A binder for the polynucleotide kinase PNKP phosphatase domain-containing protein from Parvularcula faced a mixed chemical problem. The site offered strand edges in need of hydrogen-bond partners, nonpolar side chains to cover, and charged groups that would be costly to strip of water. A 67-residue minibinder approached it with three helices and a strand that paired with the target's own.

Target sequence: MDDAPIRPVIAMHQELTRAGHRVEIWSGRSDEVRVETDAWLAEHVGEGVSARHMRPRADYQSDVSLKEAWLLAEPQKPDLIFDDRQSVVDMWRRHGIVCAQVAPGDF

Starting binder: GKLEKFFADFSIMTTPEDKGMSRKERKEELYKLIKKLIREEKKKNKDYDKEGLKVYKEVLKEIRKLL

Backbone model:
């Protein structure tokens, strides 16, 4: 994977935030690495940005199952999602959500 | 270890703020924003990000399916 695709997503994140959208990060990584993950997000995406959801430790369900459960629990569905993993992208689209597939899963 | 494929585990998403805009209006605003980003990227001439443009164009295509 090349870091270049990340920059257009980050630029869009900043523009959406400036336009009044709530922009969220959901991560399939174990919350055991939350400190490192939130540090990376604060550095590369924006100060104060953190993951809204991370995988609870000892939760081994697939990324698809995990993220779908989070979606079904959300009171409002997102307008737009960026994701790289094909199985997760397919799941977002099954729910009728605009999903742009970003990153190397397509190459 | 290292920062291998930062987006491998991330979903980045926008949720509408309660700003009095309809869902259709929000999609139209997103559409305009993406077109702006495409125009700005193309102004970079030989330095433009080809992969980034592919992402932006995919977003436009997906928005149109839902308008």
């Amino acid at each position: 994977m090349d870091d270049a695709p990340i920059r257009p997503v980050i630029a869009m994140h900043q523009e959406l935030t400036r336009a009044g959208h709530r922009v969220e990060i959901w991560s399939g990584r174990s919350d055991e690495v939350r400190v490192e993950t939130d540090a990376w997000l604060a550095e590369h995406v924006g100060e104060g940005v953190s993951a809204r959801h991370m995988r609870p430790r000892a939760d081994y369900q697939s990324d698809v199952s995990l993220k779908e459960a989070w979606l079904l629990a959300e009171p409002q569905k997102p307008d737009l999602i960026f994701d790289d993993r094909q199985s997760v992208v397919d799941m977002w689209r099954r729910h009728g959500i605009v999903c742009a597939q970003v990153a190397p899963g397509d190459f | 270890g290292k920062l291998e494929k930062f987006f491998a585990d991330f979903s980045i998403m926008t949720t509408p703020e309660d700003k009095g805009m309809s869902r259709k209006e929000r999609k139209e605003e997103l559409y305009k924003l993406i077109k702006k980003l495409i125009r700005e990227e193309k102004k970079k001439n030989k330095d433009y990000d080809k992969e980034g443009l592919k992402v932006y164009k995919e977003v436009l295509k997906e928005i149109r399916k839902l308008l």

All structures and outcomes here were computed, with each design judged at its predicted interface, and none was measured. Each variant was built on and compared with the reference, the best design up to that point. Residues belong to the binder unless marked as the target's.

The first swap was L30I, in the second helix, where leucine had rested on target L80. It rendered the binder more potent in the prediction and was kept. Isoleucine turned to target L16 and H21, while I63 picked up target L80. Branching nearer the backbone probably suited the space better, at no cost in hydrophobicity.

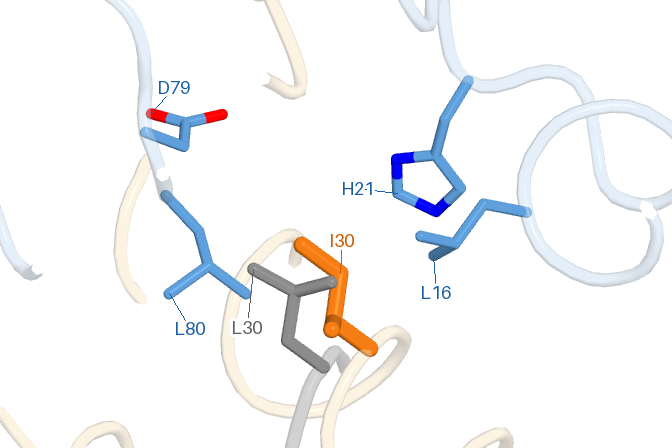
L30I near target L16, H21 and L80, with the old side chain gray, the new one orange and target residues blue. Throughout, dashed lines are the polar contacts of just the one model drawn; the description keeps to bonds found in a majority of the models.

R26N and I34W came together in the same helix, where R26 had formed a salt bridge with target D79 and I34 had touched target M12. In simulations, this variant was predicted to bind less favorably than the reference. N26 hydrogen-bonded to target H21 and D79, and W34 reached target F82 as well as M12. Either the lost charge pair or the bulky indole may have been responsible.

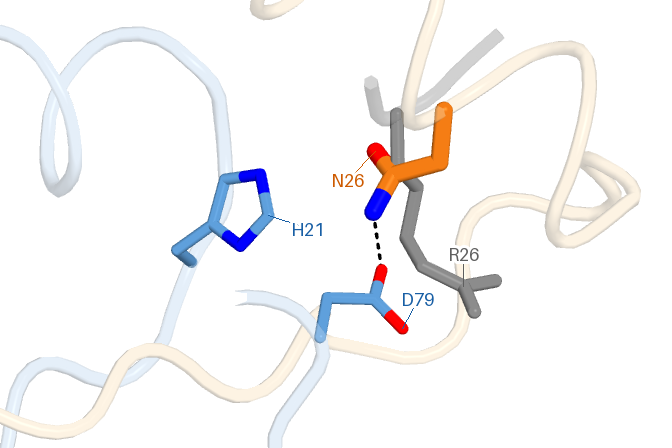
R26N with target H21 and D79.

The next variant combined E4R, at a first-helix position without steady contact, and Y56F, at a third-helix tyrosine lying against target P8 and M12. Predicted binding was lower. R4 reached target F107, while F56 kept only P8. The tyrosine hydroxyl, which had bonded to the backbone of target P8 in the starting design, may have helped seat the ring.

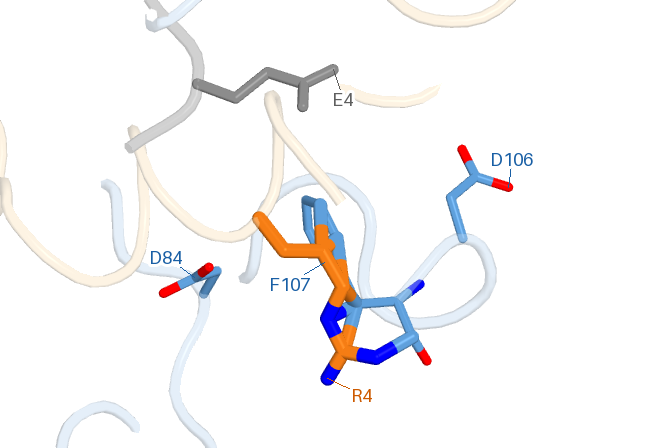
E4R near target D106 and F107, with the old binder laid onto the new pose.

E4P replaced the same unengaged glutamate. It seemed not to matter for modelled binding, and the reference stood. Proline met target W40 and was probably tolerated because a helix's first turn has little need of backbone NH groups.

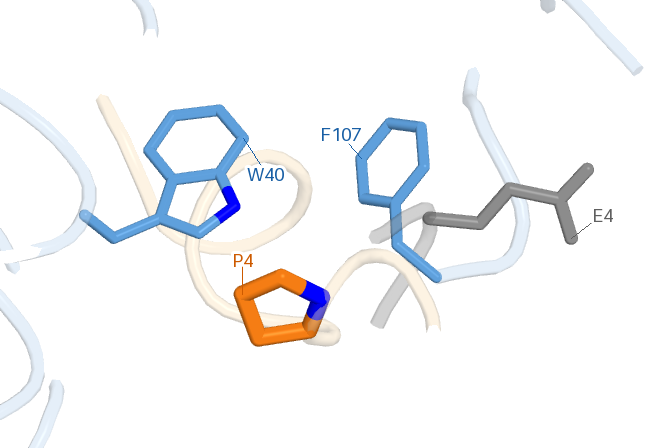
E4P near target W40 and F107, with the old binder laid onto the new pose.

F6Y altered a first-helix ring touching target R29 and W40, and V59L enlarged a third-helix valine set against target M12, F82 and A100. The pair was predicted to make the binder less potent. Y6 retained only W40, and L59 exchanged target M12 for L80. The added hydroxyl or the longer aliphatic chain may have fitted poorly.

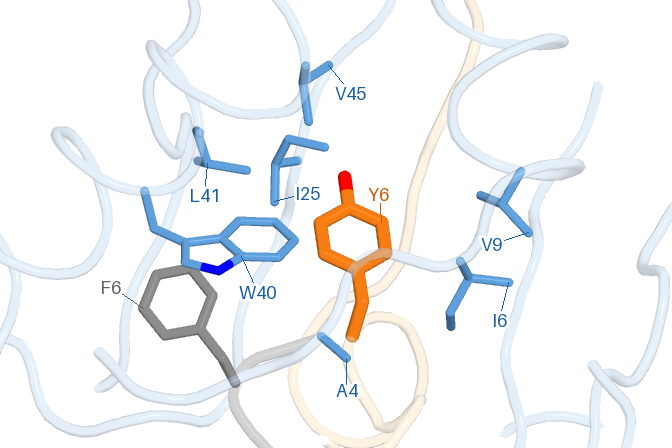
F6Y near target I6, V9 and W40, with the old binder laid onto the new pose.

E41V and K44R changed two second-helix residues with no steady hold on the target. The modelled complex was less favorable than the reference. Neither new side chain engaged the target, so direct contacts did not explain the result, although valine is generally a poorer helix former than glutamate.

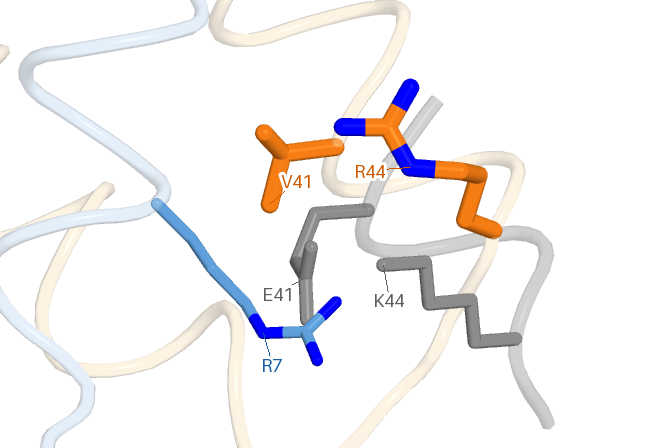
E41V and K44R near target R7.

E4R returned alongside M13V. M13, in the strand, had paired with the backbone of target E24 and packed against target E24, W26, P78, I81 and W92. Computed binding was steady, and neither swap was kept. R4 found no lasting partner, while V13 preserved the backbone pairing and the contacts with W26, P78 and I81, which apparently sufficed. This cast suspicion on Y56F in the earlier pair, without proving it responsible.

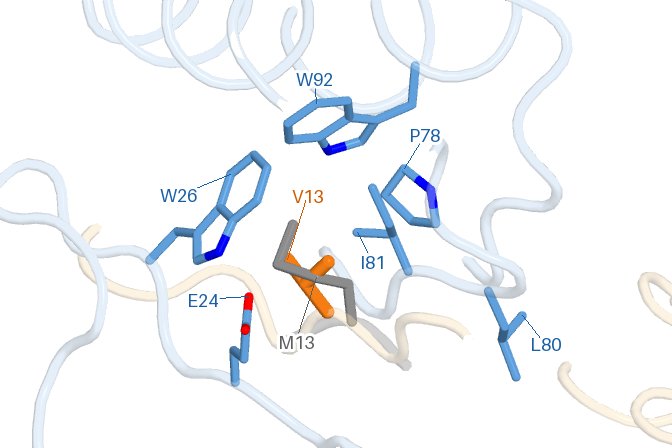
M13V among target W26, P78, I81 and W92.

T14I changed a strand threonine that touched target L16, paired with the backbone of target D79 and L80, and made a further hydrogen bond to L80. With it came K27L, at a second-helix lysine that only grazed target D79 and V98. Together they seemed to help predicted binding, and both entered the reference. I14 kept the backbone pairing and nestled among target L16, L80 and F82, while L27 lay against target D79. Nonpolar surroundings plausibly favored isoleucine, though the two contributions were not separated.

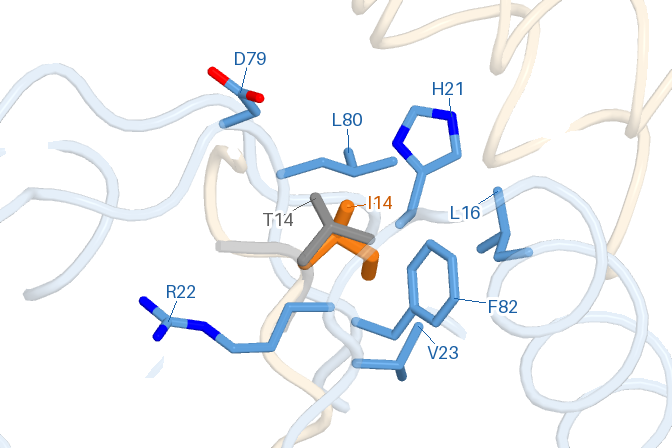
T14I among target L16, V23, L80 and F82.

K5I and L33I followed. K5 had no regular partner, and L33, in the second helix, had touched target E15 and A19. The binder was predicted to be neither more nor less potent, so the reference was unchanged. The backbone of I5 bonded to target R29, and I33 traded target A19 for L16. Salt bridges from E17 and K36 disappeared, perhaps offsetting any gain.

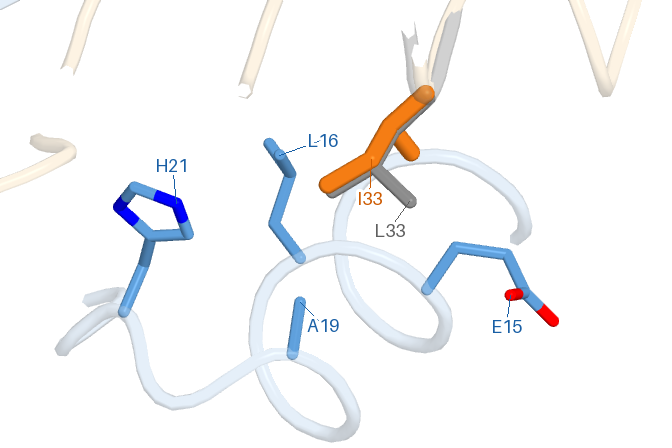
L33I beside target E15, L16 and A19.

E17L removed a loop glutamate that formed a salt bridge with target R22, and V59L again lengthened the valine facing target M12, F82 and A100. In simulations, this variant was predicted to bind far less favorably. L17 spread over target G20, H21 and R22, and L59 added target L80 to its neighbors. Leucine at 59 had now appeared in two variants with weaker predicted binding, which suggested crowding, although it was never tested alone.

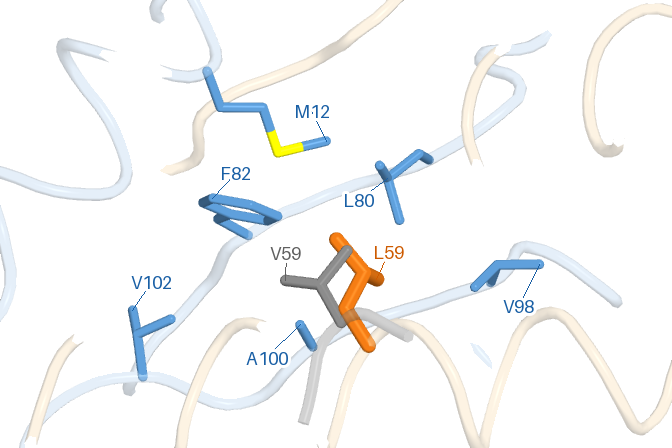
V59L among target M12, L80, F82 and A100.

A8R replaced a first-helix alanine that just brushed target D84, and I14W replaced the isoleucine among target L16, L80 and F82. Predicted binding was much lower. R8 reached target F107, while W14 kept its backbone bonds and pressed additionally on target M12, H13 and V23. The indole may have overfilled the space, although the arginine could also have contributed.

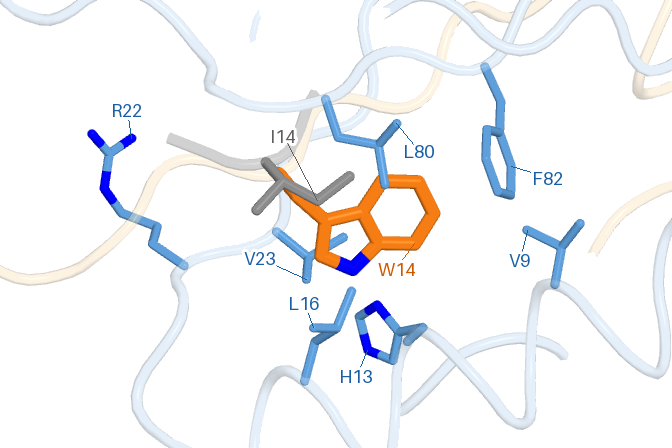
I14W among target H13, L16, V23, L80 and F82.

I12L changed a strand residue that touched target V9, I25 and F82 and paired with the backbone of F82. It appeared to make no difference to computed binding and was set aside. Leucine retained both interactions with F82 and otherwise shifted to target V23, so either isomer seemed able to serve.

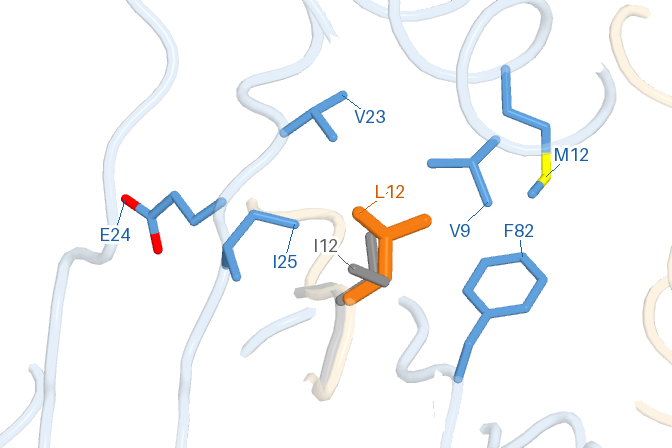
I12L among target V9, V23, I25 and F82.

L3V shortened a first-helix residue then without steady contact. It was paired with S11K, at a strand serine that bonded to the backbone of target W26 and to target K67 and D83. The swaps rendered the binder less potent in the model. V3 remained unengaged. K11 formed salt bridges with target D83 and D84 but brought its positive charge close to target K67. Repulsion and the cost of shedding water may have outweighed the new charge pairs.

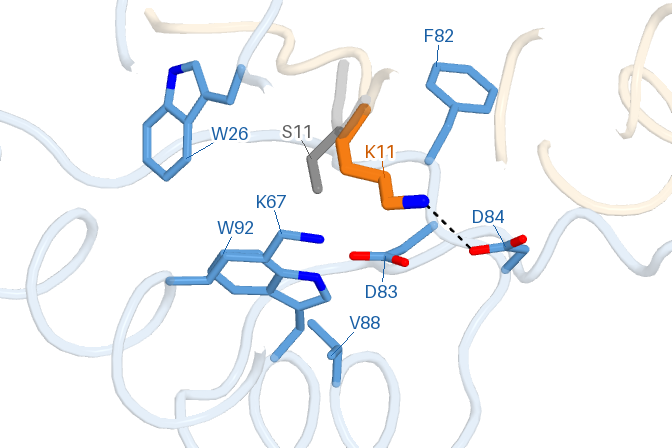
S11K near target K67, D83 and D84.

D9H, at the end of the first helix, replaced an aspartate that lay against target R29 and bonded through its backbone to target G28. The variant was computed to bind about as favorably as the reference and was not retained. Histidine preserved both interactions and added hydrogen bonds to target D63 and K67, which perhaps offered little more than water had.

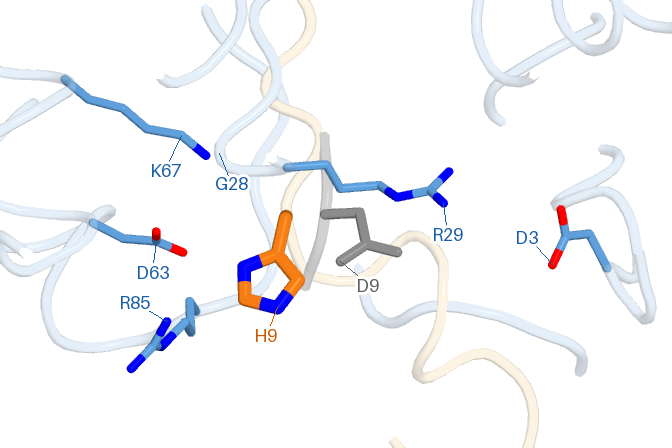
D9H near target G28, R29, D63 and K67.

F6I replaced the ring against target W40, and I30K replaced the isoleucine against target L16 and H21. Modelled binding was far lower. I6 still touched W40, while K30 left target L16, lay along target H21 and L80, and formed a salt bridge with target D79. A charge in this partly nonpolar spot was a plausible cost, as was the loss of the aromatic ring.

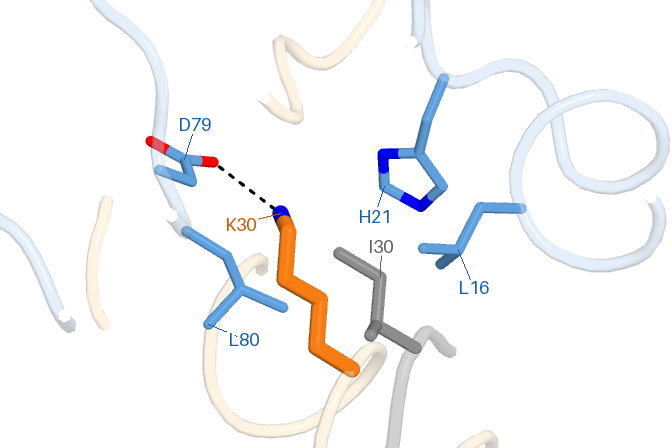
I30K near target L16, H21, D79 and L80.

T15Y and E17K changed the loop after the strand. Both old residues had touched target R22, T15 also through a backbone hydrogen bond and E17 through a salt bridge. The pair seemed to improve predicted binding and was carried forward. Y15 kept the backbone bond, spread across target R22, E24, K77 and P78, and hydrogen-bonded to target E74. K17 bonded to the backbone of target A19. Tyrosine's broad ring and polar tip probably suited this mixed surface, though either swap could have supplied the gain. The salt bridge to R22 was evidently dispensable here.

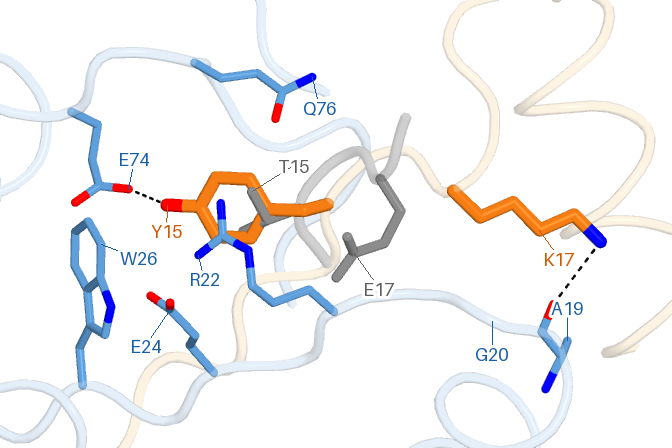
T15Y and E17K near target A19, R22, E24 and E74.

V59A trimmed the valine against target M12, F82 and A100. It was predicted to render the binder more potent and joined the reference. Alanine touched only F82, but in the first helix K2, L3 and F7 gained contacts with target P5, P8 and F82, respectively. A smaller, helix-favoring residue may have let the binder settle more comfortably, consistent with the poorer showing of both variants carrying L59.

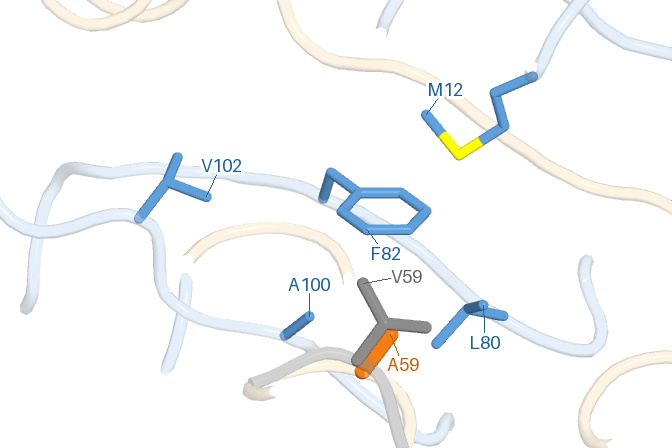
V59A near target M12, F82 and A100.

This design, carrying T14I, T15Y, E17K, K27L, L30I and V59A, was the best overall. It was predicted to bind far better than the starting design, with a confidently modelled interface.

Final binder: GKLEKFFADFSIMIYPKDKGMSRKERLEEIYKLIKKLIREEKKKNKDYDKEGLKVYKEALKEIRKLL

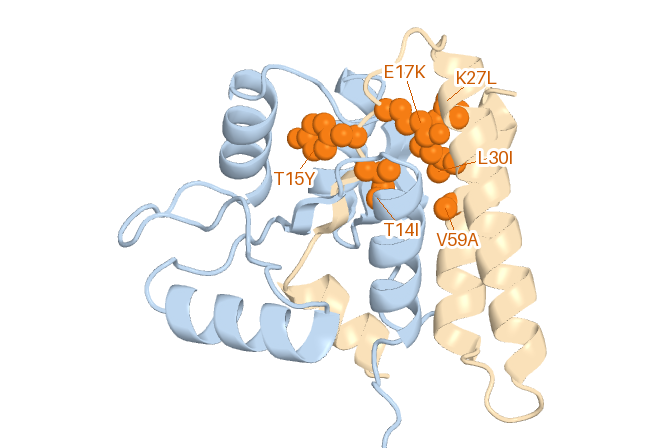
The final complex, with the target pale blue, the binder pale orange and side chains that differ from the start as orange spheres.

The predictions favored an interface built on residues 11 to 15, whose backbone paired with target W26, E24 and R22 on one side and target F82, L80 and D79 on the other. Along this strand they favored a small polar residue at 11 and medium-sized nonpolar ones at 12 to 14, with some latitude at 12 and 13. Tyrosine at 15 and lysine at 17 were favored as a pair. Around the strand, the best model kept F6 and F10 against target W40, R26 paired with target D79, and Y56 against target P8 and M12. The clearest single preferences were isoleucine over leucine at 30 and alanine over valine at 59, while positions 4 and 9 tolerated change.

The predictions argued against tryptophan at 14, leucine at 59 and lysine at 11 or 30, although each was tested only with a second swap. On this target, they favored side chains matched to the space and polarity of their surroundings over those that merely added contacts.